Designing a nanobody against S-adenosylmethionine decarboxylase proenzyme

A protein surface that mixes hydrocarbon with charge poses a chemical problem: a binder must cover the nonpolar parts without stripping polar groups of water and leaving them unpaired. This site on S-adenosylmethionine decarboxylase proenzyme from Rhodobacterales was such a surface, formed mainly by helices beside a short stretch of strand. All structures and binding changes described here came from a computational model of the interface, and none was measured.

Target sequence: MTQFDPQIALGQHVIADFCGADHLVDPIPAKAIFAQAAKAAGAELLEIKLHDFGDRAGFTGVALLAESHISVHTWPEHAYAAIDIFMCGDCDPMRSLDVLRAYFTPAEEKLQILSRGFVMPPVLKA

Starting nanobody: QVKLEESGGGLVQAGGSLRLSCAASGSTDSIASVGWFRQAPGKEREFVADIIFIFDLTYYADSVKGRFTIYRDNYKNTVYLQMNSLKPEDTAVYYCNAFDDDDTKDYWGQGTQVTVSS

Residues are numbered sequentially along each chain, without an antibody numbering scheme. At the start, the binder's CDR2 loop lay against target residues including Ile33, Gln36 and Tyr103, while CDR3 reached Lys31, Lys39 and Leu45. Each step mutated the parent sequence, meaning the best binder so far.

Step 1. The mutations were aspartate 50 to threonine and isoleucine 52 to alanine in CDR2, and aspartate 101 to serine in CDR3. The variant showed far poorer predicted binding and had no reliable pose. In the parent, Asp50 hydrogen-bonded to target Gln36, Ile52 covered target Pro29, Ala32 and Ile33, and Asp101 formed a salt bridge with target Lys31. Losing both carboxylates along with nonpolar bulk probably removed too much at once.

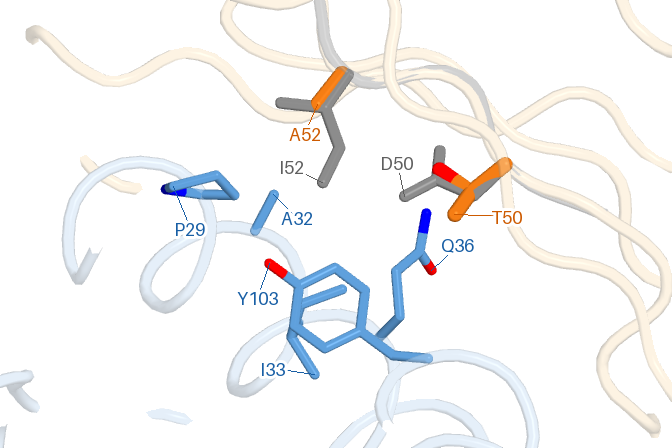
Isoleucine 52 to alanine and aspartate 50 to threonine, overlaid on the parent's pose near target Ala32, Ile33 and Gln36, with old side chains gray, new ones orange and target residues blue. Only one of the repeated predictions is pictured each time, with dashes for its possible hydrogen bonds; some don't hold up in repeat predictions, and the text doesn't count them.

Step 2. The mutations, all in CDR2, were isoleucine 52 to valine, aspartate 56 to glycine and leucine 57 to phenylalanine. Predicted binding went up sharply, and this became the parent sequence. Leu57 had rested only on target Tyr103, whereas Phe57 also reached Ile33 and Ala102, plausibly because a broad ring covered that nonpolar patch better. Val52 kept target Ala32 and exchanged Pro29 and Ile33 for Gln36, while position 56 made no lasting contact in either form. The whole pose shifted, bringing binder Glu44 near the like-charged target Asp90, and no single mutation could take the credit.

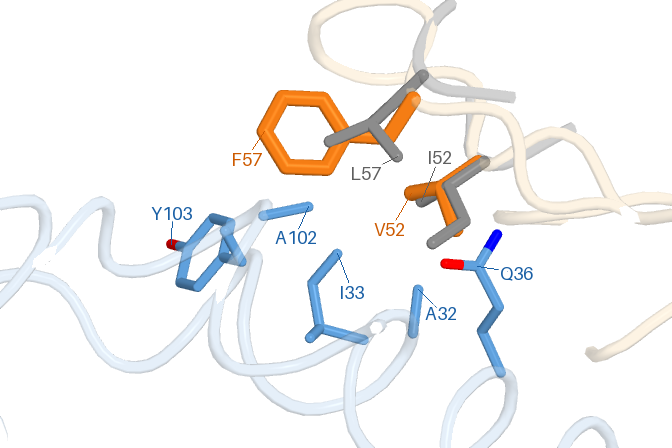
Isoleucine 52 to valine and leucine 57 to phenylalanine near target Ala32, Ile33, Ala102 and Tyr103, with the old binder overlaid on the new pose.

Step 3. The mutations were aspartate 50 to asparagine and, in CDR3, aspartate 106 to serine. The model returned severely impaired binding and could not place the variant with confidence. Asp50 had hydrogen-bonded to target Gln36, and Asp106 had been paired with target Lys39. Asparagine preserves aspartate's shape but not its charge, and serine offers a lysine neither charge nor much surface, so either change could have mattered.

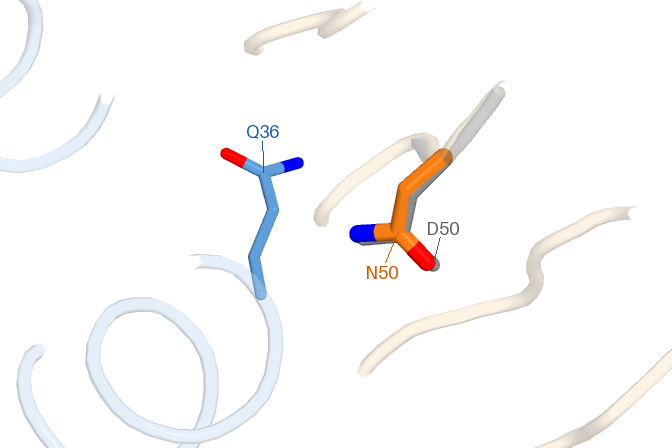
Aspartate 50 to asparagine beside target Gln36, overlaid on the parent's pose.

Step 4. The mutations were tyrosine 59 to glutamate in CDR2 and aspartate 106 to glutamate. The predicted outcome for engagement of the target was a large loss, with no dependable pose. Tyr59 had lain against target Gln36, Ala40, Asp98 and Val99 and hydrogen-bonded to Asp98. Glutamate there would remove the ring and bring negative charge toward an acidic residue. Glu106 kept the charge that had paired with target Lys39, making it the less obvious suspect.

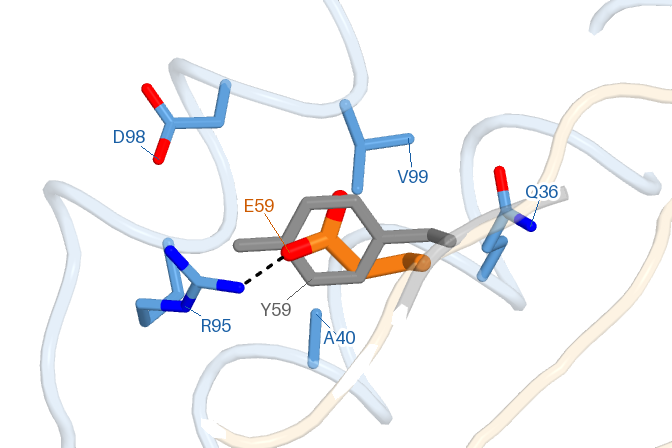
Tyrosine 59 to glutamate among target Gln36, Ala40, Asp98 and Val99.

Step 5. The mutations were isoleucine 54 to glutamate in CDR2, and aspartate 101 to glutamate and threonine 104 to valine in CDR3. Next to the parent, the variant was predicted to bind far worse. Position 54 moved from target Pro29 to Ile28, setting a charge against hydrocarbon, which may have been costly. Glu101 kept the backbone hydrogen bond to target Lys31 but no longer packed against it. Val104 gave up threonine's hydrogen bond to Lys31 and touched target Leu45 and Glu47 instead of Glu47 and Ile48.

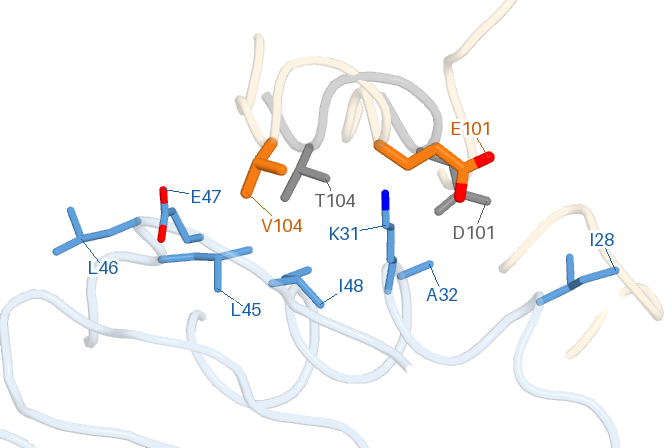
Threonine 104 to valine and aspartate 101 to glutamate near target Lys31, Leu45, Glu47 and Ile48.

Step 6. The mutations were phenylalanine 57 to leucine and, in CDR3, phenylalanine 99 to leucine and aspartate 101 to asparagine. This variant showed much poorer modelled binding, and its pose was uncertain. Phe57 had covered target Ile33, Ala102 and Tyr103, and binder Phe99 had sat among target Lys31, Ala32, Ala35 and Leu45. Leucine is hydrophobic too, but may have filled these spaces less well. Asn101 also removed a negative charge beside target Lys31.

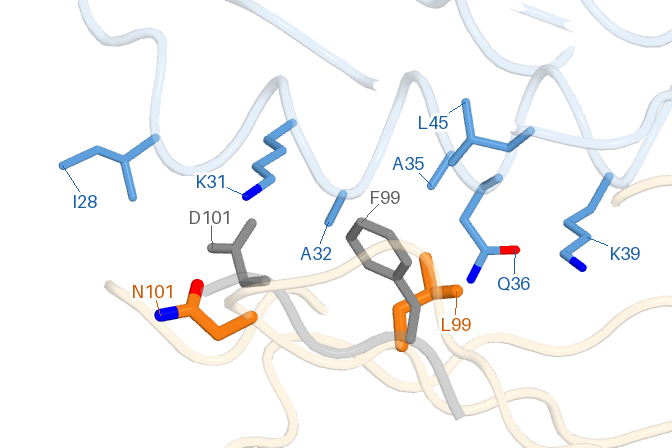
Phenylalanine 99 to leucine and aspartate 101 to asparagine near target Lys31, Ala32, Ala35 and Leu45.

Step 7. The mutations were isoleucine 54 to serine and phenylalanine 55 to valine, both in CDR2. Computed binding rose, and both were carried forward. Ile54 had packed against target Pro29, whereas Ser54 only grazed Ile28 and Pro29. Val55 kept target Pro29 but lost the ring's contact with Tyr103. Binder Tyr59 gained target Ala102 and lost its hydrogen bond to Asp98. These contacts did not readily explain the gain, though smaller side chains may have let the loop settle more comfortably.

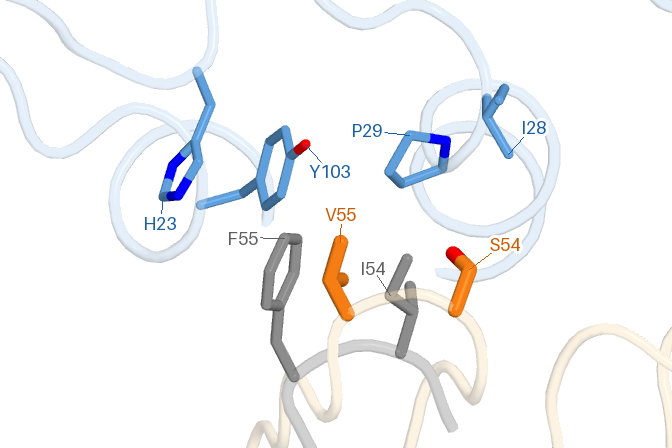
Phenylalanine 55 to valine and isoleucine 54 to serine near target Ile28, Pro29 and Tyr103.

Step 8. The mutations were serine 33 to threonine in CDR1 and tyrosine 59 to leucine. The model reported heavily impaired binding. Thr33 packed against target Ala32, which serine had only brushed, while binder Val52 moved from that alanine to target Ile33. Leu59 retained only Val99 from tyrosine's footprint on target Asp98, Val99 and Ala102. Reduced coverage of this helix was a plausible cause, and a new salt bridge from binder Asp101 to target Lys31 did not make up for the loss.

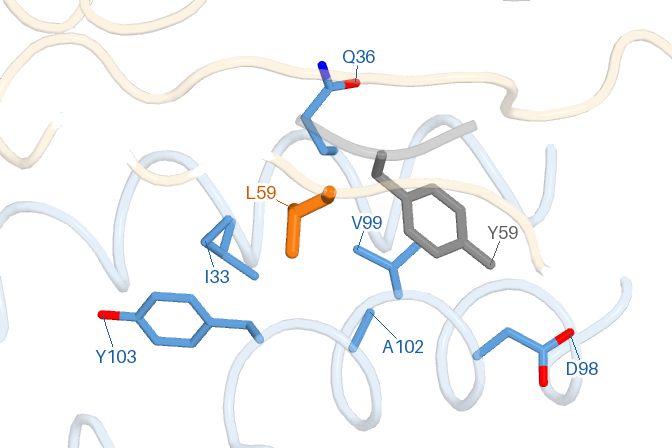
Tyrosine 59 to leucine near target Asp98, Val99 and Ala102.

Step 9. The mutations were alanine 32 to tryptophan in CDR1 and phenylalanine 57 to tyrosine. The result for predicted engagement was a steep loss, and no trustworthy pose emerged. The binder's Ala32 had only skimmed the target's Ala32, but slight contact need not mean there is room for an indole. Tyr57 also added a hydroxyl to the ring that had covered target Ile33, Ala102 and Tyr103. Either crowding or misplaced polarity could have been responsible.

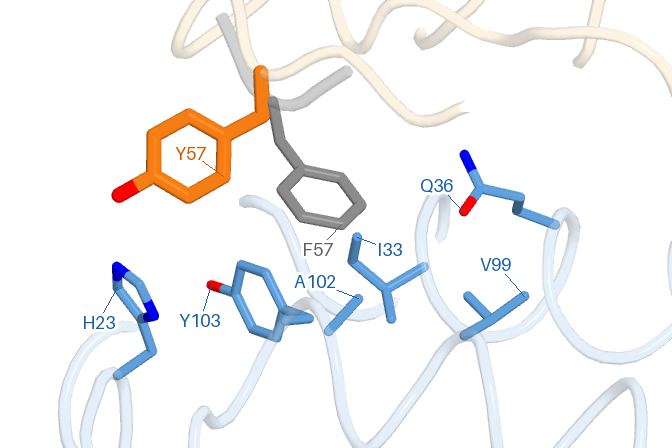
Phenylalanine 57 to tyrosine near target Ile33, Ala102 and Tyr103, overlaid on the parent's pose.

Step 10. The mutations were aspartate 50 to glutamate and phenylalanine 57 to tyrosine. Compared with the parent, the variant was expected to bind much worse. Glu50 preserved the hydrogen bond and packing with target Gln36, and binder Asp101 gained a salt bridge to target Lys31. Tyr57, however, lost target Ile33 and Ala102 and kept only Tyr103. This suggested that the hydroxyl suited the nonpolar patch poorly, although the longer Glu50 could also have disturbed the fit.

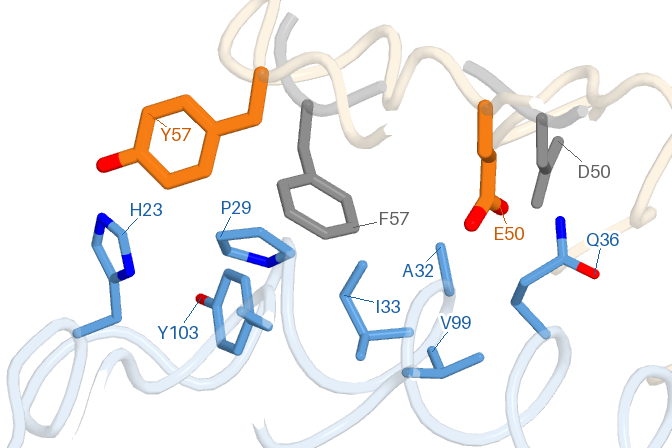
Phenylalanine 57 to tyrosine and aspartate 50 to glutamate near target Ile33, Gln36 and Tyr103.

Step 11. The mutations were phenylalanine 57 to tryptophan and phenylalanine 99 to tyrosine. The variant showed poorer predicted binding, though the drop was milder than the earlier ones. Trp57 kept target Ile33, Ala102 and Tyr103, while Tyr99 kept target Ala32, Ala35 and Leu45 but lost Lys31. Binder Val52 gained target Ile33, and Asp101 again bridged to Lys31. Retaining aromatic rings perhaps limited the damage.

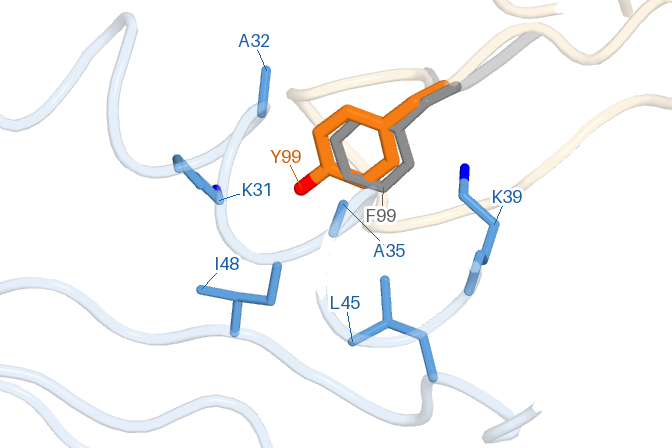
Phenylalanine 99 to tyrosine among target Lys31, Ala32, Ala35 and Leu45.

Step 12. The mutations were threonine 104 to valine and aspartate 106 to leucine. Modelled binding went up, and this became the parent sequence. Val104 covered the same target residues as threonine, Leu45, Glu47 and Ile48, with a methyl replacing the hydroxyl. Leu106 traded the salt bridge with target Lys39 for packing, a reminder that much of lysine's side chain is hydrocarbon. Binder Asp50 took over the salt bridge and framework Phe47 also met Lys39, so the lysine was plausibly both covered and paired. Phe57 gained target Gln36, while Asp101 lost its backbone hydrogen bond to target Lys31. Valine's presence here suggested that the other mutations had caused the loss in step 5.

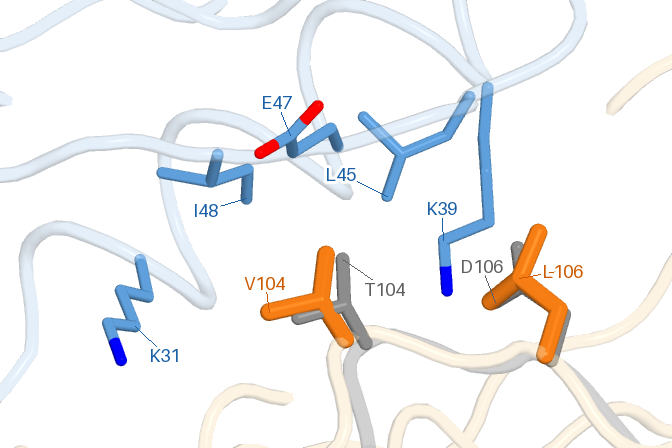
Threonine 104 to valine and aspartate 106 to leucine near target Lys39, Leu45, Glu47 and Ile48.

Step 13. The mutations were phenylalanine 57 to asparagine, phenylalanine 99 to asparagine and leucine 106 to tyrosine. The model gave greatly impaired binding and no credible pose. Small polar amides replaced the rings that had covered the largely nonpolar patches around target Ile33 and Ala35, which probably sufficed to explain the loss. The effect of tyrosine where leucine had lain against target Lys39 could not be separated out.

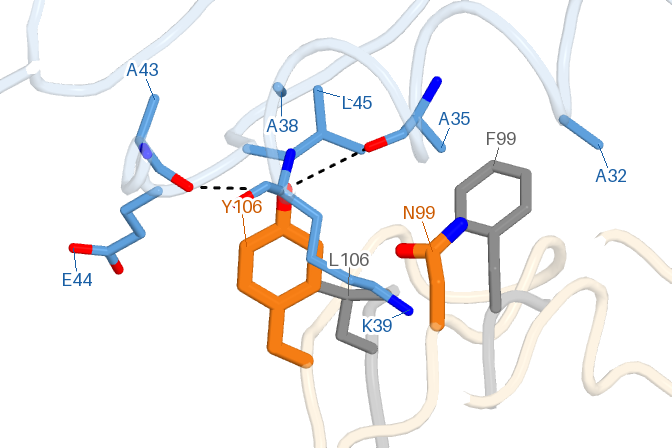
Phenylalanine 99 to asparagine and leucine 106 to tyrosine near target Ala35, Lys39 and Leu45.

Step 14. The mutations were aspartate 50 to leucine, phenylalanine 57 to glutamine and phenylalanine 99 to tyrosine. Computed engagement suffered a large loss, leaving the pose unresolved. Leu50 could supply neither aspartate's hydrogen bond to target Gln36 nor its salt bridge to Lys39. Gln57 brought polarity to the patch at target Ile33, and Tyr99 added a hydroxyl to the ring that had lain near target Ala35 and Leu45. Each was a plausible mismatch.

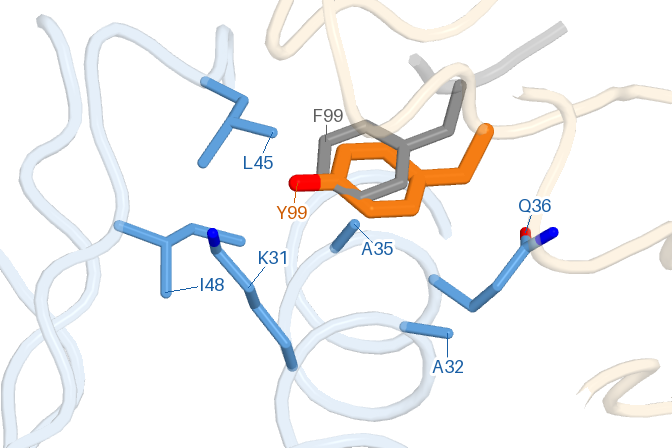
Phenylalanine 99 to tyrosine near target Ala32, Ala35, Leu45 and Ile48.

Step 15. The mutations were valine 55 to phenylalanine and tyrosine 59 to leucine. Against the parent, the variant was predicted to bind far worse. Phe55 added target Asp26 to its contact with Pro29, while Leu59 kept target Val99 and Ala102 but exchanged Gln36 and Asp98 for Ile33. The pose shifted, and target Lys39 lost both the salt bridge from binder Asp50 and the packing from Phe47. Those losses probably outweighed new packing elsewhere and the separation of binder Glu44 from target Asp90.

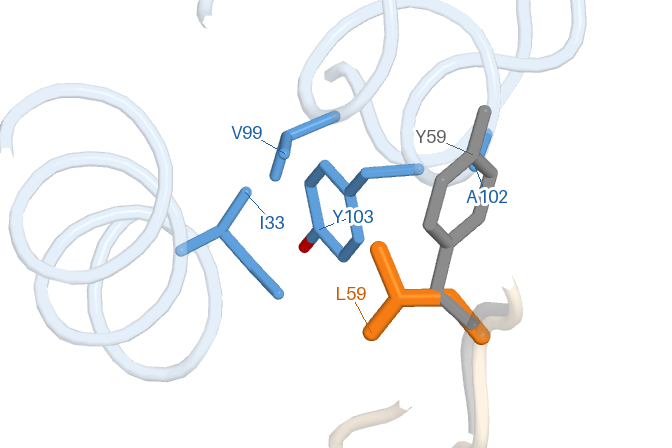
Tyrosine 59 to leucine near target Ile33, Val99 and Ala102, with the old binder overlaid on the new pose.

The best design was the one from step 12, which also carried the mutations of steps 2 and 7. It had a confidently modelled interface and was predicted to bind far better than the start.

Final nanobody: QVKLEESGGGLVQAGGSLRLSCAASGSTDSIASVGWFRQAPGKEREFVADIVFSVGFTYYADSVKGRFTIYRDNYKNTVYLQMNSLKPEDTAVYYCNAFDDDDVKLYWGQGTQVTVSS

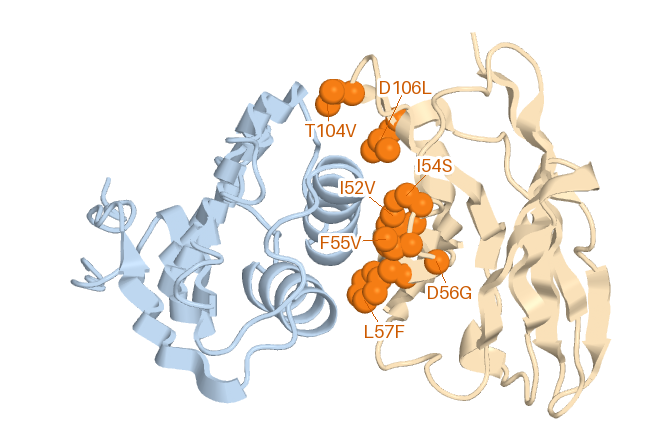
The final complex, with the target pale blue, the binder pale orange and the side chains that differ from the start shown as orange spheres.

Because mutations always came in groups, preferences at single positions remained inferences. The predictions favored an aromatic core: binder Phe57 on target Ile33, Ala102 and Tyr103, binder Tyr59 across target Asp98, Val99 and Ala102, and binder Phe99 among target Ala32, Ala35, Leu45 and Ile48. They favored aspartate at binder position 50, serving target Gln36 and Lys39, with Asn97 hydrogen-bonding to that lysine and Phe47 and Leu106 covering it. Around this core they favored modest side chains: valine at binder positions 52, 55 and 104, serine at 54, and aspartate at 101 beside target Lys31.

The changes to avoid, on these predictions, were replacing Asp50, shrinking any of the three core rings, adding polarity at 57 or 99, placing an acid at 54 or 59, and adding bulk in CDR1. An extra salt bridge to target Lys31 never rescued a variant, so the predictions favored well-fitted nonpolar cover, with polar partners kept for target Gln36 and Lys39.